User: What is the target?

Model: It is a Streptomycetaceae transcriptional regulator with an XRE-family helix-turn-helix domain, possibly just one domain of the full protein.

User: The binder is a nanobody, and both chains are numbered sequentially.

Target: MSNIRLSREVVERHARRSGDTSNRLISARTGIHEATLSHLFSGRRSPSLEVALLISNAYGTTVNELLQNAA

Starting nanobody: EVQLVESGGGLVQAGGSLGLSCSASGLSSPFLVMGWYRQAPGKQREFVARINIYGYTYYADTVKGRFTISRDNAKNTVYLQMNSLKPEDTAVYYCSSISYTGGEYWGQGTLVTVSS

Predicted complex (target, then binder):
């Protein structure tokens, strides 16, 4: 199973472009709870397809852009 | 085949209210996200509001406090209550949705005209 993670850098870049400068603002835009965002950004949790779709829809990007392999 | 059908558009005086609805068919499970966009003549389509399956809402700054989005997951239907309407709200309003598999769907649009 691949070790897929959410790219914090990519998400935060899109968030800054949209004015979302905190996890609270990202949570409001995406509908993902702040605690879940924290775990995803730290790399402790892999994103589900649902999570990836919520983020990609909120920022107008693709699921593939948001993901990275963890080493 | 997934189909989105908007209804509720029409002519309304400035300061008035109008409710839009959008019913989805052709998918047995609720959509992950449903929402509304609008396009005024000669302008680019712009985001209005969205609501996810868990009830989280997000609004464009231009409609906050005036518009309310809601959904009925059992009917796979999204609603937009528009209050305190202004002439600049005049546009074709499009329903949009995203399935759990990432499919993106759009309605044909319903015209809202706000007269001064």

Where is the site?

Model: It covers the target's helical Ser27 to Thr30, the loop residue Gly31, and a second helical patch of Leu49, Glu50, Leu53, Leu54, Ser56, Asn57 and Ala58. Every structure and effect on binding here is computed, not measured. Each step is compared with the reference, the best design so far.

User: What does N52Y+Y58W do in the nanobody's CDR2?

Model: Predicted affinity is lower. In the reference, Asn52 rests against the target's Leu54, and Tyr58 packs and hydrogen-bonds with its Arg29. The variant has no reliable pose. Larger rings may crowd the interface, but neither edit can be blamed individually.

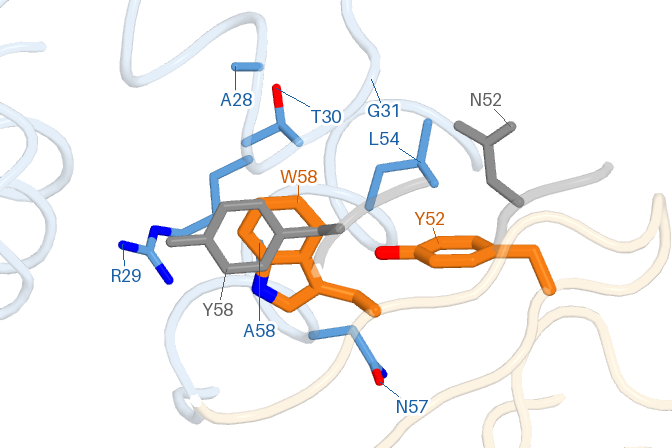
N52Y+Y58W near the target's Arg29 and Leu54, with old side chains gray, new ones orange and target residues blue. Throughout, dashed lines are the polar contacts of just the one model drawn; some don't hold up in repeat predictions, and the text doesn't count them.

User: And V33A+T57A?

Model: The pair is predicted to weaken binding. Val33 in CDR1 grazes the target's Leu54 and Asn57, while Thr57 in CDR2 brushes its Ala28. With both trimmed, the model cannot place the binder confidently, and such light contacts hardly explain why.

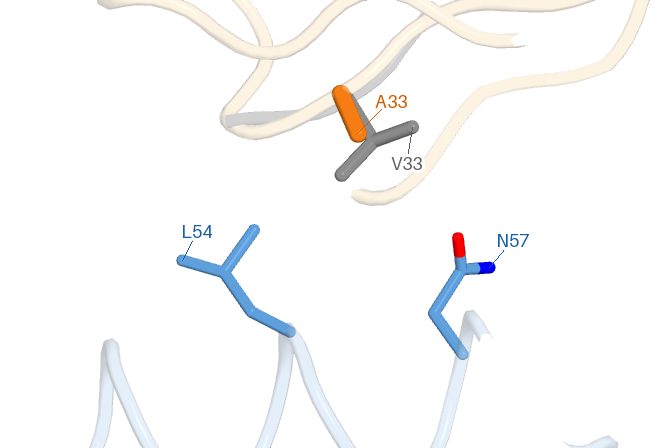
V33A beside the target's Leu54 and Asn57.

User: What about I53R in CDR2?

Model: Predicted affinity is about the same. Ile53 has no consistent target contact. Arginine forms a salt bridge with the target's Glu50, but the binder's Asn52 stops packing against Leu54, possibly cancelling the benefit. The edit is not kept.

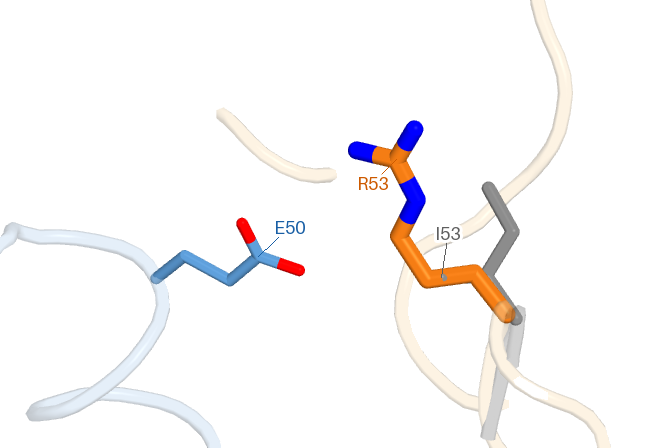
I53R with the target's Glu50.

User: How does L32Q in CDR1 fare?

Model: It is predicted to weaken binding. Leu32 nestles against the target's Glu50, Leu53 and Leu54, whereas the glutamine variant finds no dependable pose. A polar amide probably makes a poor partner for two leucines.

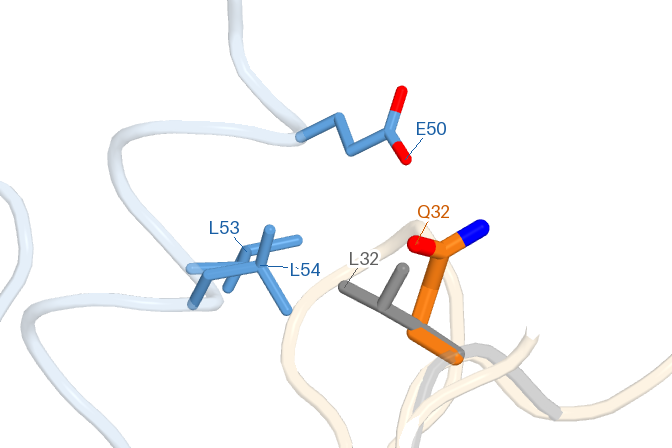
L32Q laid onto the reference pose, by the target's Glu50, Leu53 and Leu54.

User: What happens with T57S?

Model: Predicted affinity is essentially unchanged. Threonine only skims the target's Ala28, and serine makes no lasting contact, so the lost methyl group seems to matter little. The reference stays.

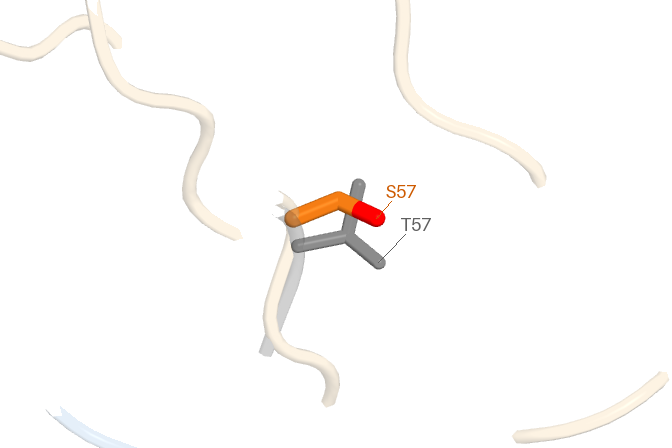
T57S, with no target residue close enough to draw.

User: And Y56L in CDR2?

Model: Predicted affinity is lower. Tyr56 lies against the target's Gly31, and with leucine the pose becomes uncertain. Glycine leaves the backbone exposed, and a flat ring may cover it better than a branched chain does.

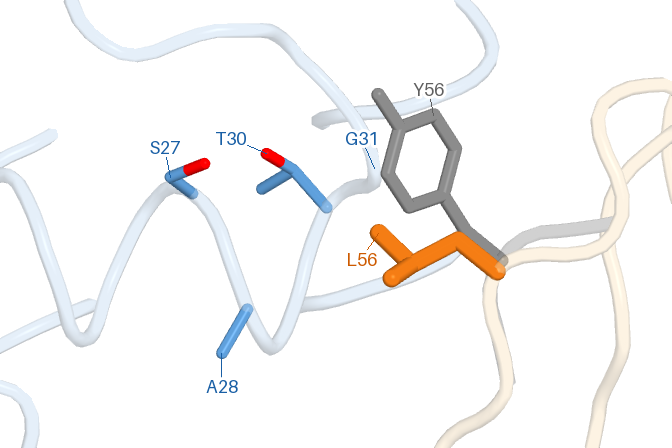
Y56L near the target's Ser27, Ala28, Thr30 and Gly31.

User: What does Y58F+E104R do?

Model: This pair is predicted to strengthen binding and becomes the reference. Phe58 gives up tyrosine's hydrogen bond to the target's Arg29 but packs against both Ala28 and Arg29. In CDR3, Glu104 has no stable contact, while Arg104 hydrogen-bonds to the target's Asn57. Either edit, or both, could be responsible.

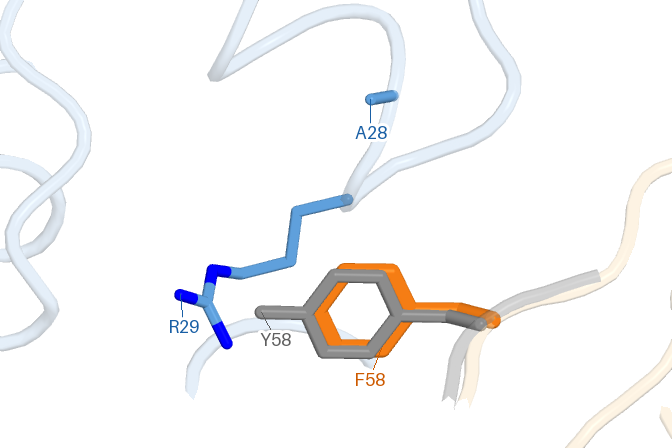
Y58F beside the target's Ala28 and Arg29.

User: What about N52K?

Model: Predicted affinity is much lower. Asn52 now lightly touches the target's Thr30, Gly31 and Leu54, and the lysine variant cannot be placed with confidence. A long, charged side chain may be hard to accommodate among these uncharged residues.

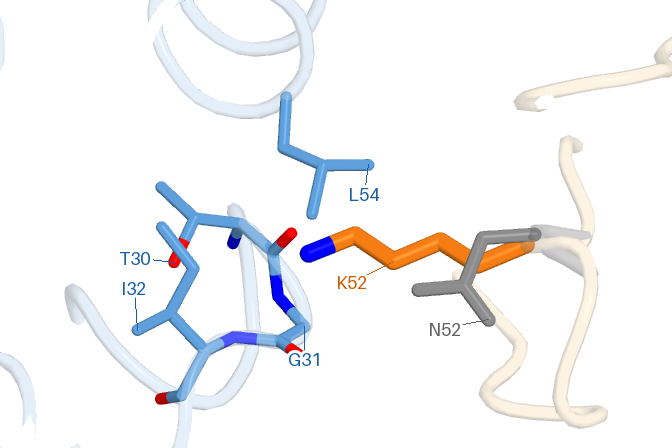
N52K laid onto the reference pose, by the target's Thr30, Gly31, Ile32 and Leu54.

User: And N52S?

Model: Serine is predicted to weaken binding greatly, and no trustworthy pose emerges. It may be too short to keep asparagine's touch on the target's Thr30, Gly31 and Leu54, although those faint contacts do not explain so large a drop.

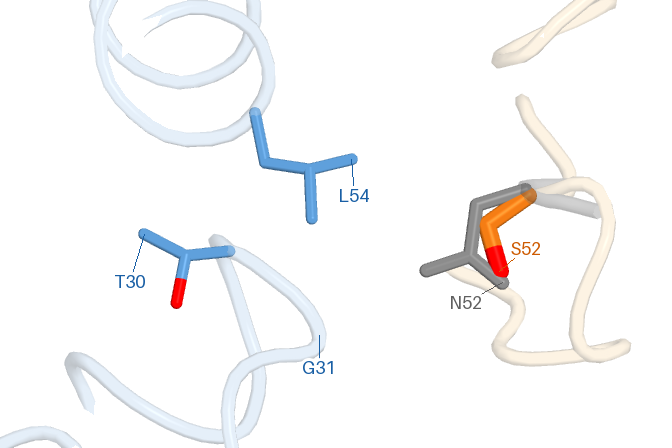
N52S laid onto the reference pose, by the target's Thr30, Gly31 and Leu54.

User: How does I98F in CDR3 fare?

Model: Predicted affinity is higher, and the edit joins the reference. Ile98 packs against the target's Asn57, and phenylalanine extends that contact to Leu53. The binder's Val33 also settles against Asn57, while Arg104 loses its hydrogen bond there. Broader nonpolar coverage of the helix plausibly outweighs that loss.

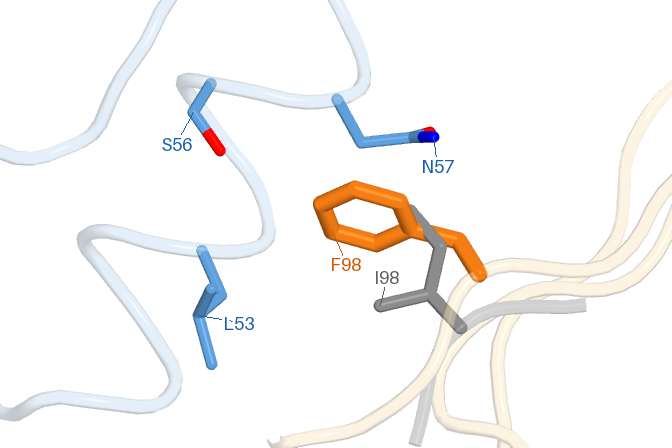
I98F with the target's Leu53, Ser56 and Asn57.

User: What does V33A do on its own?

Model: It is predicted to weaken binding sharply. Valine packs against the target's Asn57, which alanine scarcely reaches. The binder's Tyr54 gains packing against the target's Leu54, and Arg104 recovers its hydrogen bond to Asn57, yet these do not compensate. Valine's branched side chain probably fills a space that alanine leaves open.

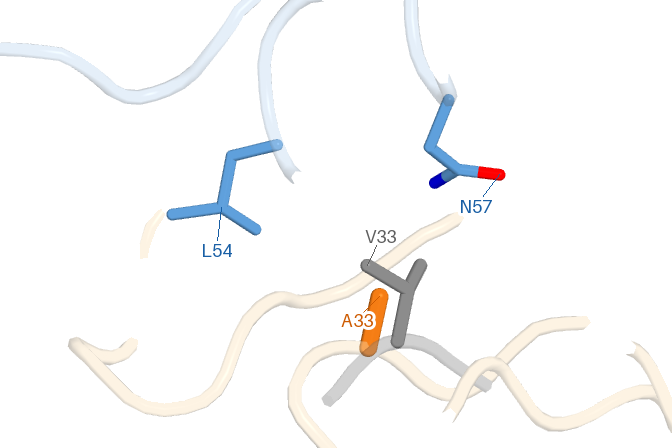
V33A by the target's Leu54 and Asn57.

User: What about N52Q?

Model: Predicted affinity is higher, so Gln52 is carried forward. Where asparagine only brushes the target, glutamine hydrogen-bonds to the backbone of Thr30 and packs against Leu54. One extra methylene seems to give the neutral amide the reach it needs. The gain comes even though the binder's Tyr54 loses its hydrogen bond and packing with the target's Glu50.

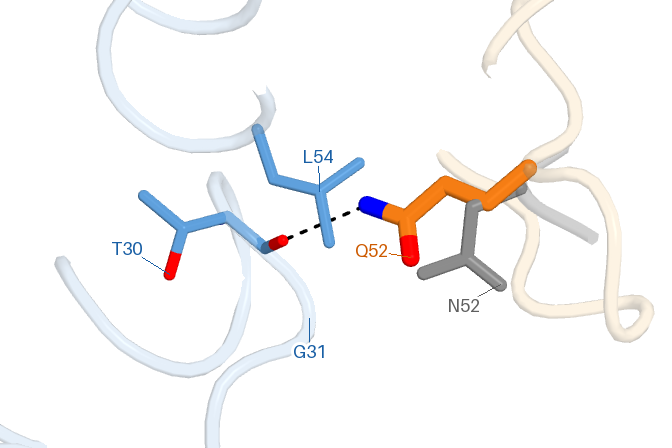
N52Q with the target's Thr30, Gly31 and Leu54.

User: And L32H?

Model: Predicted affinity is far lower. Leucine's packing against the target's Glu50, Leu53 and Leu54 gives way to an unresolved pose. As with glutamine at this position, a more polar side chain appears ill suited to a largely hydrophobic patch.

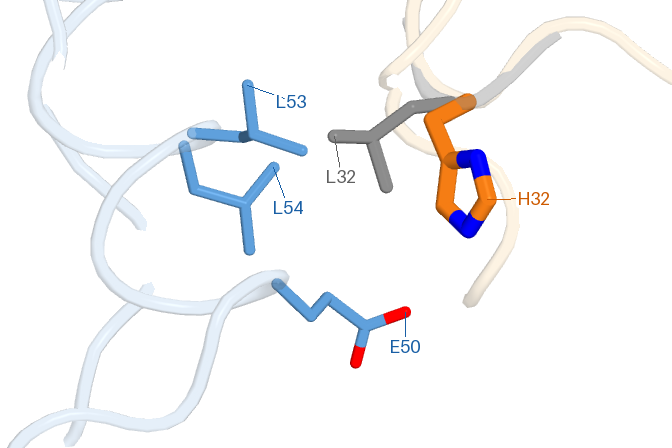
L32H laid onto the reference pose, by the target's Glu50, Leu53 and Leu54.

User: What happens with Y56F+F58D?

Model: Together they are predicted to weaken binding substantially. Phe56 still packs against the target's Ala28 and Gly31, but lacks the hydrogen bond that Tyr56 now makes to the Ala28 backbone. Asp58 hardly touches Ala28 and Arg29, which phenylalanine covers, and forms no salt bridge despite its charge.

The binder's Arg50 also loses its hydrogen bond to the Arg29 backbone and its packing against Ala58, ending up near Arg29's positive charge. All of this may contribute, and the two edits' shares cannot be separated.

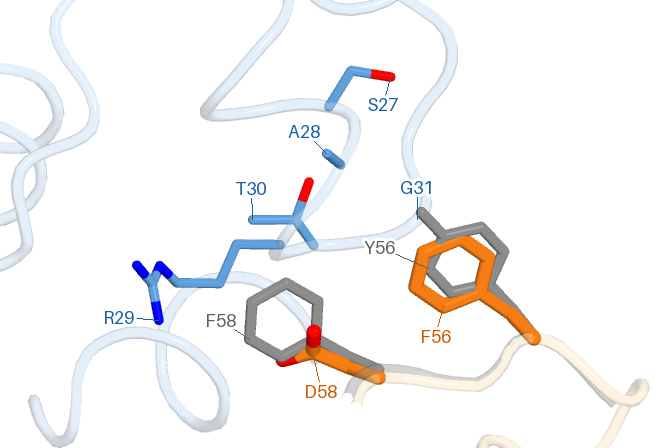
Y56F+F58D along the target's Ser27 to Gly31.

User: How about S99G in CDR3?

Model: Predicted affinity stays about level. Ser99 has no persistent contact, and glycine just grazes the target's Leu53, while the neighboring Tyr100 stops packing against Glu50. Neither shift seems decisive, and Ser99 stays.

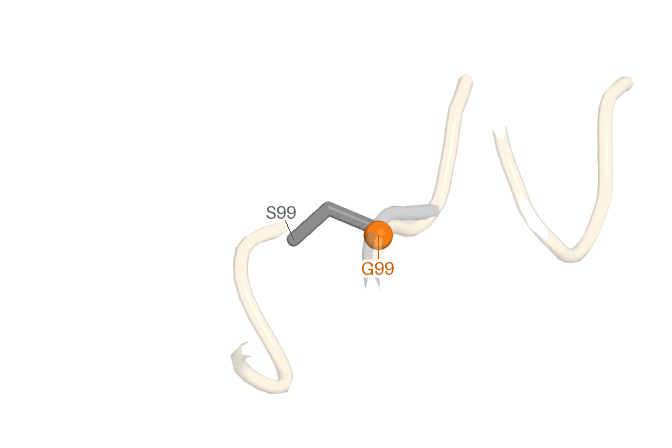
S99G, with no target residue near enough to show.

User: And Q52K?

Model: It is predicted to weaken binding markedly. Glutamine bonds to the target's Thr30 backbone and packs against Leu54, but lysine again yields no credible pose. Since lysine is also long, reach alone seems insufficient, and the neutral amide probably matters.

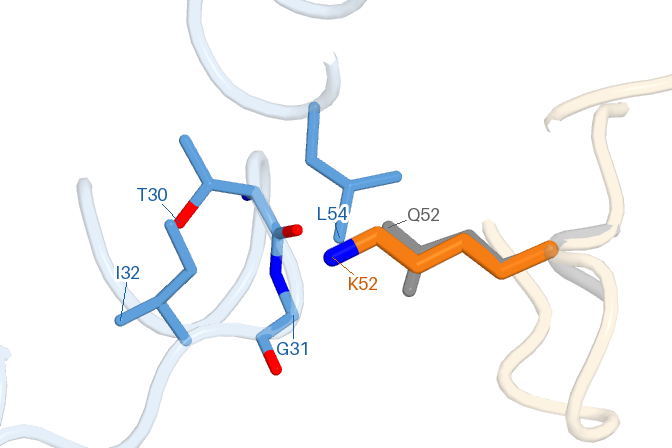
Q52K laid onto the reference pose, by the target's Thr30, Gly31, Ile32 and Leu54.

User: Which design is best overall?

Model: The one carrying N52Q+Y58F+I98F+E104R. Its predicted affinity is far higher than the starting nanobody's, and its interface is modelled with confidence.

Final nanobody: EVQLVESGGGLVQAGGSLGLSCSASGLSSPFLVMGWYRQAPGKQREFVARIQIYGYTFYADTVKGRFTISRDNAKNTVYLQMNSLKPEDTAVYYCSSFSYTGGRYWGQGTLVTVSS

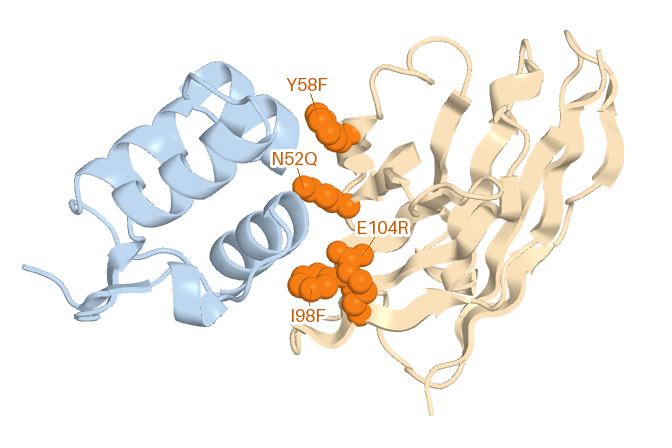
The final complex, with the target pale blue, the binder pale orange and side chains that differ from the start as orange spheres.

User: So what does this target want from a binder?

Model: Along the target's Glu50 to Asn57, the predictions favor mostly nonpolar packing. The binder's Leu32 covers Glu50, Leu53 and Leu54, Val33 meets Asn57, and the ring of Phe98 spans Leu53 and Asn57. Tyr100 adds packing and a hydrogen bond at Glu50.

Around the target's Ala28 to Gly31, they favor hydrogen bonds to the backbone, with aromatic rings alongside. The binder's Tyr56 bonds to Ala28, Arg50 to Arg29, and Gln52 to Thr30, while Phe58 lies against Ala28 and Arg29. Arg50 and Gln52 also pack against the target's Ala58 and Leu54 respectively, linking the two patches. Arg104 is retained, but it ends with no steady contact and its own contribution is unknown.

In the binder, the predictions argue against polar residues at 32, alanine at 33, lysine or serine at 52, and leucine at 56, as well as the pairs N52Y+Y58W and Y56F+F58D. The single edits at 53, 57 and 99 make little predicted difference, even when one adds a salt bridge.